Side-chain swaps in a minibinder against an AbiEii/AbiGii family nucleotidyl transferase

The target was a nucleotidyl transferase of the AbiEii/AbiGii toxin family, from Candidatus Atribacteria bacterium HGW-Atribacteria-1.

Target sequence: MQIDIGFNDIVYPRPKLIEYPVILDFPKPHLKGYPAESVVSEKFEAMVKLGLLNSRMKDFYDIWLMMHQFDFEGSKLIEALRRTFTYRKTGVPEGQKLFAKEIYDEKSDRQTLWKAFLNKGDIKHAPDKLSLVAKEIERFLYKPLGAINKSEKFDARWKASGPWRCKKSRL

Starting binder sequence: MDIEILEFEPPFSSKSGKRFAASLRMKVNGKPVQVLIVRDSDDDDDIYVYGNSDEDMMEKIAEALSELLQ

This is the structural model for those sequences.
């Protein structure tokens, strides 16, 4: 099936086309598409496996952004998490704290890196404290990880920003 | 595949434009799909499309969007 879609097929007022300038300024953009559940799983696995060797503050930001932007299906998320941790041979975390202790310490170099990341990106809507971001990610992942560790189903839905809610089966 | 772009709304971009995230709502074969278009770092030329579709569909969506932006 040939897709014959240009901007002419979409009724966009000319002012709305101006809203694309960041993307349109890229010559020959190379777009790579991924399911949100897979992205969360791969970034989270890397954060667990590498611990303090992973200085990539963007992974914390990206998971935080996606849990506030997307709805997630619990069954799809635990399948993605299970697949990723199995393939990468990383143990699934247990307990409530998911990260190295320095992530929660406001005096650590991790907090300094987080502030630098926010400043470089001019990011104003994320929490100033990395410890708060980590706690939000734990609130998002605690139940899915618990279901994995107990070998249970997780038939819940995450509305953007949460919380997890049990699905109504008859709808 | 029929793609209809409904709404484009940038959630943020850096002042240089080298790091950005933009929300895009669309229909793919008549079904609503939400995607987040992200440039992941200042040094990466790749643009990522994260979305609420399966792996095969996300690959096709990214290819179609890449053609539309050329």
């Amino acid at each position: 099936m040939q897709i014959d879609i240009g901007f002419n097929d979409i009724v966009y007022p000319r002012p709305k086309l101006i809203e694309y300038p960041v993307i349109l300024d890229f010559p020959k953009p190379h777009l790579k598409g991924y399911p949100a559940e897979s992205v969360v799983s791969e970034k989270f696995e890397a954060m667990v496996k590498l611990g303090l060797l992973n200085s990539r503050m963007k992974d914390f930001y990206d998971i935080w952004l996606m849990m506030h932007q997307f709805d997630f299906e619990g069954s799809k998320l635990i399948e993605a998490l299970r697949r990723t941790f199995t393939y990468r041979k990383t143990g699934v975390p247990e307990g409530q704290k998911l990260f190295a202790k320095e992530i929660y310490d406001e005096k650590s170099d991790r907090q300094t890196l987080w502030k630098a990341f926010l400043n470089k990106g001019d990011i104003k809507h994320a929490p100033d404290k990395l410890s708060l971001v980590a706690k939000e990610i734990e609130r998002f992942l605690y139940k899915p990880l618990g279901a994995i560790n107990k070998s249970e189903k997780f038939d819940a839905r995450w509305k953007a920003s949460g919380p997890w809610r049990c699905k109504k089966s008859r709808l | 595949m029929d793609i209809e772009i409904l709404e484009f709304e940038p959630p943020f971009s850096s002042k240089s434009g080298k790091r950005f995230a933009a929300s895009l709502r669309m229909k793919v074969n008549g079904k609503p799909v939400q995607v987040l278009i992200v440039r992941d770092s200042d040094d990466d030329d790749d643009i990522y499309v994260y979305g609420n579709s399966d792996e095969d569909m996300m690959e096709k969506i990214a290819e179609a969007l890449s053609e539309l932006l050329q």

All structures and effects reported here were computed predictions, not measurements.

In round 1, swapping binder Tyr50 to Leu, Leu65 to Val and Leu68 to Lys impaired predicted binding. Tyr50 had reached from the binder's fourth strand to target Tyr34, Val39, Met66 and Phe70, whereas the smaller leucine lost Val39 and Met66. In the binder's helix, Val65 met target Leu31 and position 68 stayed off the interface. The pose shifted, and the starting design remained the reference.

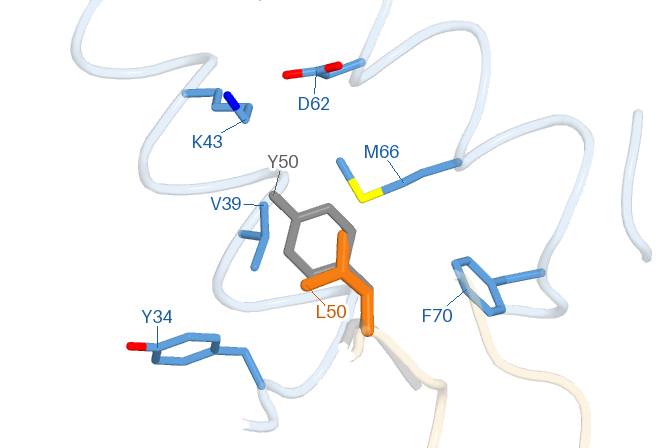
Tyr50 to Leu near target Tyr34, Val39, Met66 and Phe70, with the old side chain gray, the new one orange and target residues blue. Dashes in these pictures mark polar contacts in a single prediction; the description keeps to bonds found in a majority of the models.

In round 2, Phe8 to Tyr, Asp40 to Thr and Ser66 to Glu greatly helped predicted binding. Binder loop residue Asp40 had formed salt bridges with target Lys43 and Lys58 but sat close to the negative Asp62. Threonine gave up those bridges and rested against target Tyr61, perhaps relieving repulsion. Binder Glu66 hydrogen-bonded to target His30, while Tyr8 lost the contact with target Tyr20. No swap could be credited individually, and all three entered the reference.

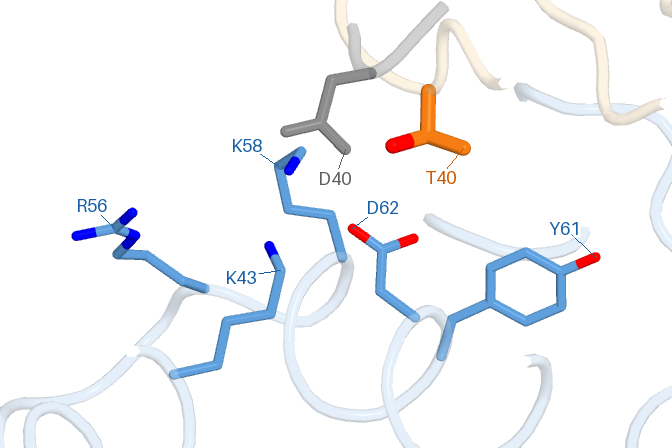
Asp40 to Thr near target Lys43, Lys58, Tyr61 and Asp62.

In round 3, the predicted effect of Phe12 to Val, Gln34 to Lys and Ile47 to Val was strongly unfavorable. On the binder's first strand, Val12 kept target Ile123 but lost the ring's contacts with Tyr61 and Gly121. Binder Val47 no longer reached target Phe26, while Lys34 added a hydrogen bond to target Gln69. The swaps were discarded.

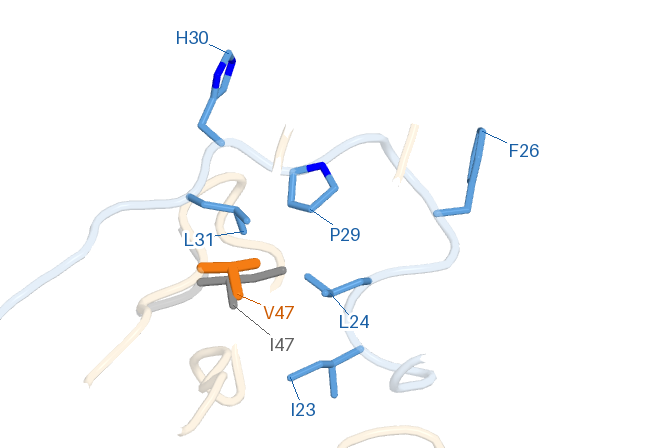
Ile47 to Val near target Phe26, Pro29 and Leu31.

Carrying Ser13 to Arg, Ile47 to Val and Asn52 to Lys, the round 4 binder was predicted to bind better than the reference, and replaced it. Where the short polar residues had made little contact, binder Arg13 and Lys52 formed salt bridges with target Asp25 and Glu37, respectively. Lys52 also lay along target Phe70 and Phe72. Long, positive side chains plausibly suited these acidic sites. Binder Val47 lost target Pro29 but this time kept Phe26, so valine was evidently tolerable.

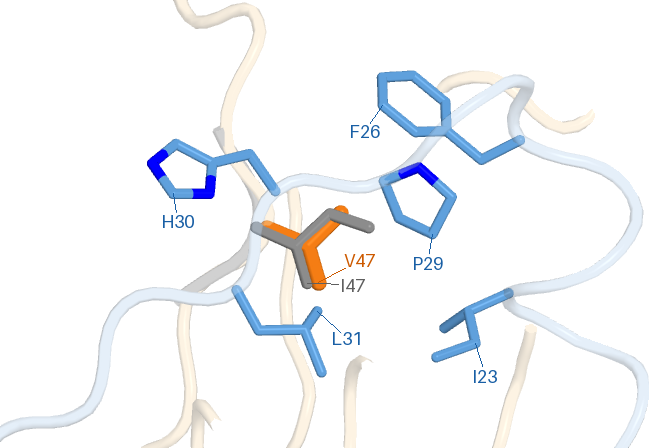
Ile47 to Val beside target Phe26, Pro29, His30 and Leu31.

The round 5 variant, with Ser14 to Gln, Phe20 to Leu and Met58 to Tyr, bound much worse in the model and was dropped. Binder Gln14 lost serine's contact with target Gly121. On the second strand, Leu20 lost the ring's hold on target Val22 and Phe26. Binder Tyr58 covered the same target stretch as methionine, Gly33 to Pro35, but the overall pose moved.

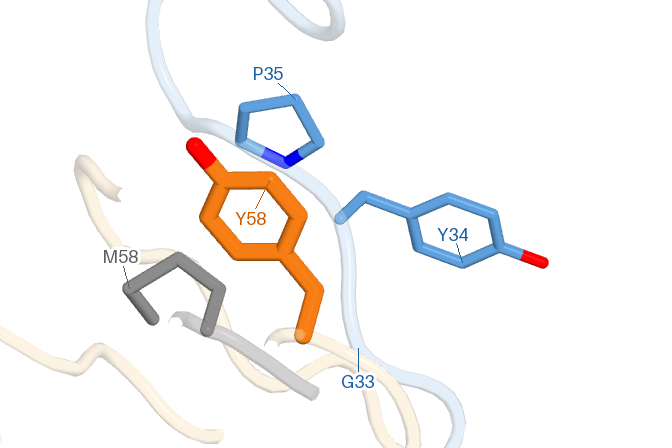
Met58 to Tyr beside target Gly33, Tyr34 and Pro35.

When Leu65 to Ile was introduced alone in round 6, predicted binding was severely impaired, and the reference stood. Isoleucine made fuller contact with target Leu31, yet the pose shifted and binder Phe12 and Phe20 lost target Gly121 and Phe26, respectively. A side chain branched next to the backbone, like the valine of round 1, may have fitted the binder's helix poorly.

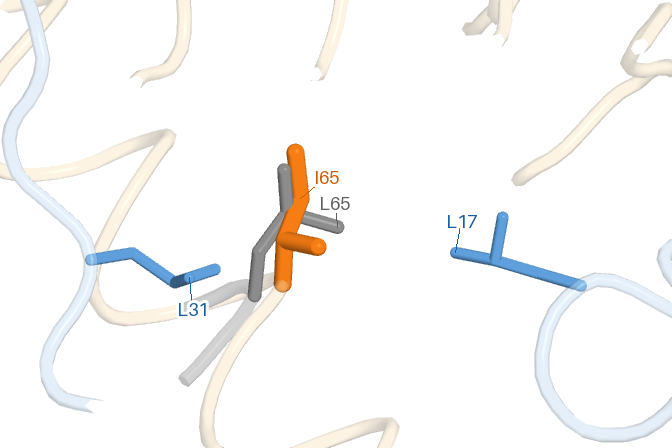
Leu65 to Ile near target Leu17 and Leu31.

In round 7, Lys15 to Arg, Phe20 to Tyr and Leu65 to Ile greatly hindered predicted binding and were rejected. Binder Arg15, like the lysine, only grazed the target, and Tyr20 kept target Phe26 but lost Val22. Ile65 again met target Leu31 and, given round 6, could have accounted for the decline by itself.

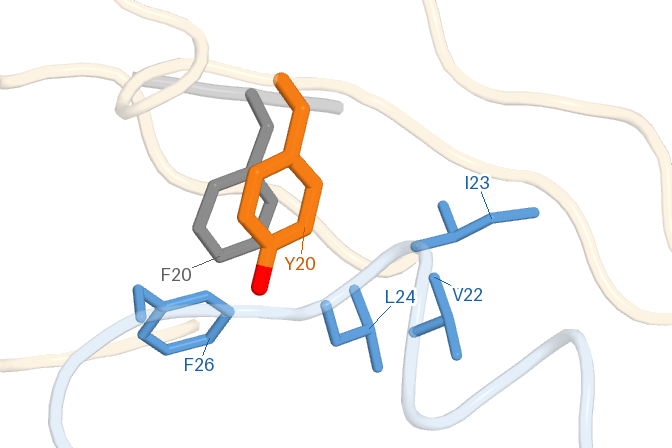
Phe20 to Tyr near target Val22, Ile23 and Phe26.

In round 8, the computed effect of Phe20 to Trp, Ala21 to Glu and Tyr48 to Trp was strongly unfavorable. Binder Trp20 made no lasting target contact, and Trp48 kept target Tyr34 but lost Lys32, suggesting that the larger rings fitted badly. Binder Glu21 hydrogen-bonded to target Tyr61 but brought a charge against the nonpolar Leu65. None was retained.

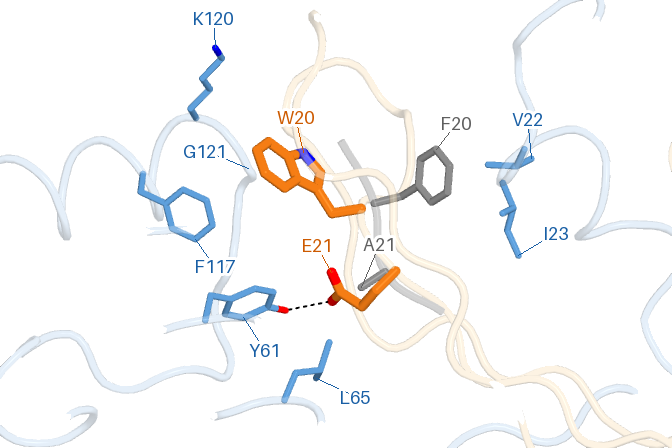
Phe20 to Trp and Ala21 to Glu near target Val22, Ile23, Tyr61 and Leu65.

Carrying Pro11 to Ile alone, the round 9 binder was predicted to bind better and became the reference. Proline had contacted target His125, including through a backbone hydrogen bond, whereas isoleucine settled against target Leu65. Binder Ser14 also gained backbone hydrogen bonding with target Gly121. Isoleucine favors strands and restores the backbone NH that proline lacks, so it may have steadied the first strand while adding hydrophobic contact.

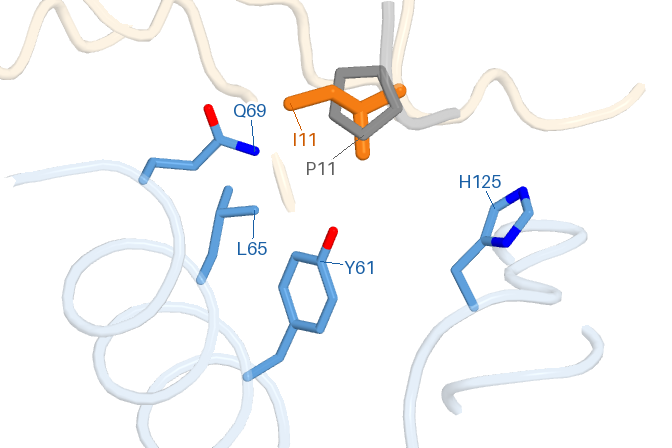
Pro11 to Ile near target Leu65 and His125.

The round 10 variant, with Ile5 to Ala, Gly51 to Glu and Ala62 to Val, bound worse in the model and was set aside. Binder Glu51 kept glycine's backbone bonds to target Tyr34 and Ala36 and added contact with Pro35. In the helix, the bulkier Val62 kept target Leu31 but lost Lys32. Position 5 had little contact either way.

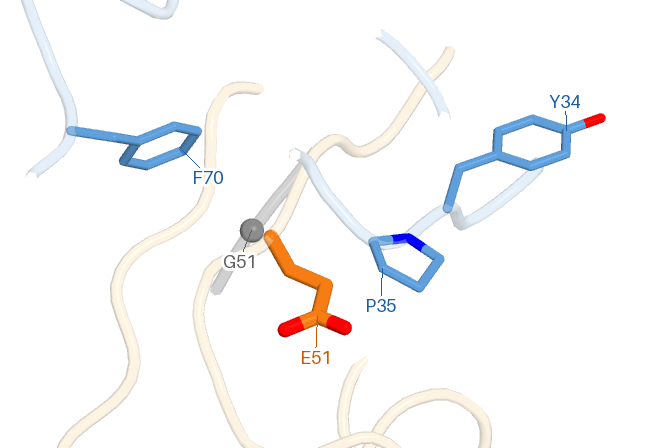
Gly51 to Glu near target Tyr34, Pro35 and Phe70.

When Arg19 to Tyr was introduced in round 11, predicted binding was essentially unchanged, and arginine stayed. Tyrosine preserved this binder loop's contact with target Lys120 without the like-charge repulsion. However, binder Asp42 lost its salt bridge to that lysine while Asp43 gained one to target Lys58, so gains and losses may have canceled.

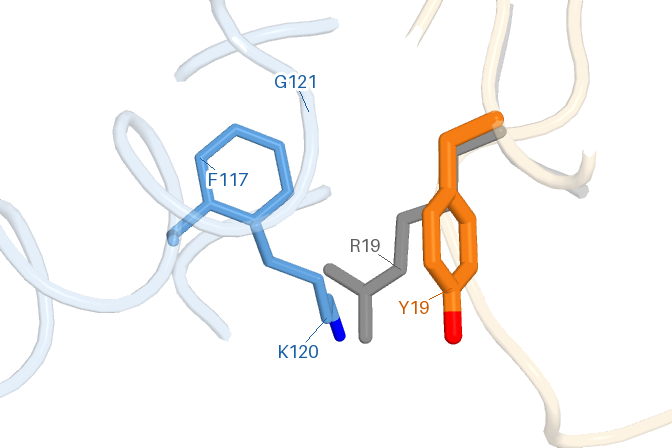
Arg19 to Tyr near target Phe117, Lys120 and Gly121.

In round 12, Phe12 to Val, Ser41 to Ala and Glu55 to Ala were together predicted to be roughly neutral and were not adopted. Binder Val12 again kept only target Ile123, while Ala41 and Ala55 preserved contact with target Lys58 and Pro35, respectively. The ring at position 12 thus seemed dispensable here, which cast some suspicion on Gln34 to Lys in round 3, although that swap was never isolated.

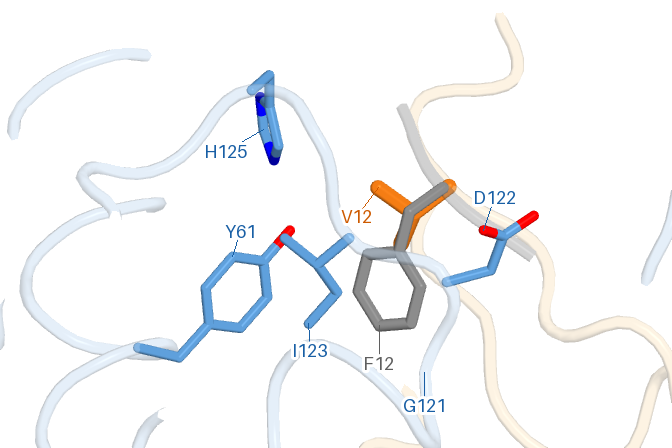
Phe12 to Val near target Tyr61, Gly121 and Ile123.

In round 13, Phe20 to Tyr alone had no appreciable predicted effect, leaving the reference in place. Both rings rested on target Ile23, so the hydroxyl appeared tolerated but unneeded. This supported Leu65 to Ile as the main liability in round 7.

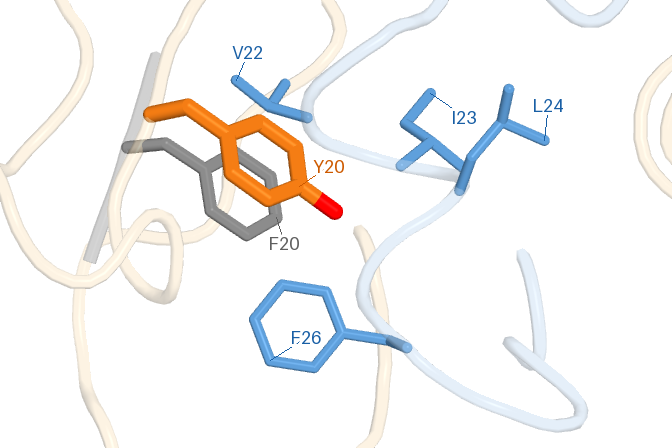
Phe20 to Tyr beside target Ile23.

Carrying Ser14 to Asn, the round 14 binder was predicted to bind like the reference, and serine was kept. Asparagine stayed against target Gly121 but traded the backbone pairing there for a hydrogen bond to the backbone of target Lys120, apparently an even exchange.

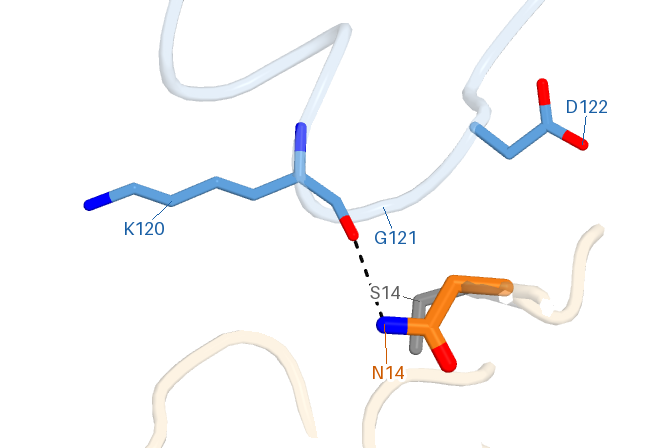
Ser14 to Asn beside target Lys120 and Gly121.

The round 15 variant, with Phe12 to Leu, Ala21 to Phe and Glu55 to Ile, bound much worse in the model and was discarded. Binder Leu12 kept only target Ile123, as valine had, and Ile55 added target Tyr34 to its contact with Pro35. Binder Phe21 pressed against target Tyr61 and Leu65, while Thr40 lost target Asp62 and Phe117. As in round 8, enlarging Ala21 may have crowded this patch.

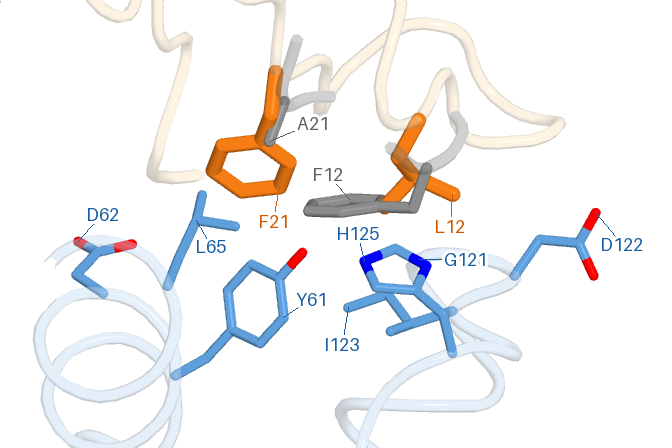
Phe12 to Leu and Ala21 to Phe near target Tyr61, Leu65 and Ile123.

When Gly51 to Glu was introduced alone in round 16, predicted binding was severely impaired, and glycine was retained. The backbone bonds to target Tyr34 and Ala36 survived, but binder Arg13 and Asp42 lost their salt bridges to target Asp25 and Lys120, respectively. The local contacts did not explain so large a decline. Together with round 10, it suggested that the end of this strand needed glycine's small size or flexibility.

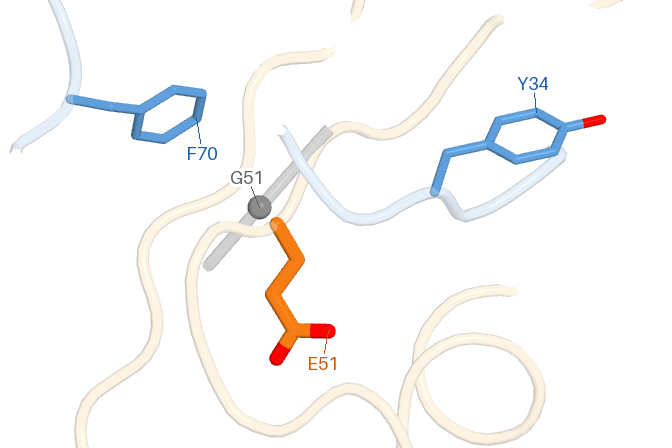
Gly51 to Glu near target Tyr34 and Phe70.

The best design was the round 9 reference, which had a confidently modeled interface and was predicted to bind far better than the start. It carried Phe8 to Tyr, Pro11 to Ile, Ser13 to Arg, Asp40 to Thr, Ile47 to Val, Asn52 to Lys and Ser66 to Glu.

Final binder sequence: MDIEILEYEPIFRSKSGKRFAASLRMKVNGKPVQVLIVRTSDDDDDVYVYGKSDEDMMEKIAEALEELLQ

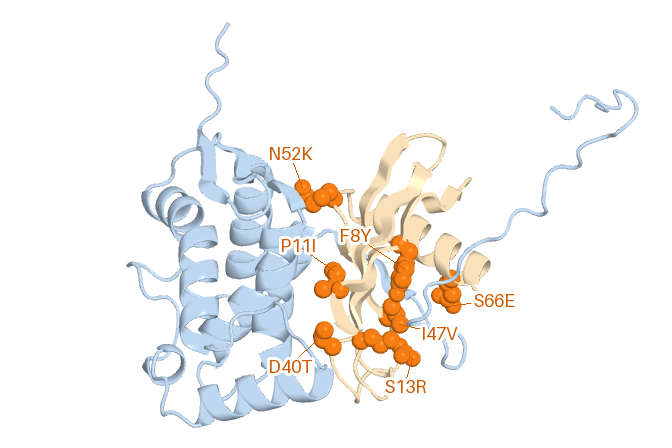
The final complex, with the target pale blue, the binder pale orange and side chains that differ from the start shown as orange spheres.

Overall, the predictions favored a binder whose fourth strand paired with the target backbone from His30 to Ala36, through Val47, Val49 and Gly51. Around it, binder Tyr48 and Tyr50 supplied rings against target Tyr34, Leu36 covered target Leu65, Met66 and Phe70, and Met58 and Ala62 held the helix against target Leu31 to Pro35. The models preferred strand-forming, hydrophobic Ile11 facing target Leu65, and accepted Phe or Tyr at binder position 20 beside target Ile23. They also favored, though only within combinations, positive side chains at binder positions 13 and 52 for target Asp25 and Glu37, neutral Thr40 near target Asp62, and Glu66 by target His30.

The clearest swaps to avoid were Gly51 to Glu and Leu65 to Ile, each predicted to be very costly alone. Larger residues at binder position 21, Leu or Trp at 20, Lys at 34 and Leu at 50 were disfavored less certainly, having appeared only alongside other swaps.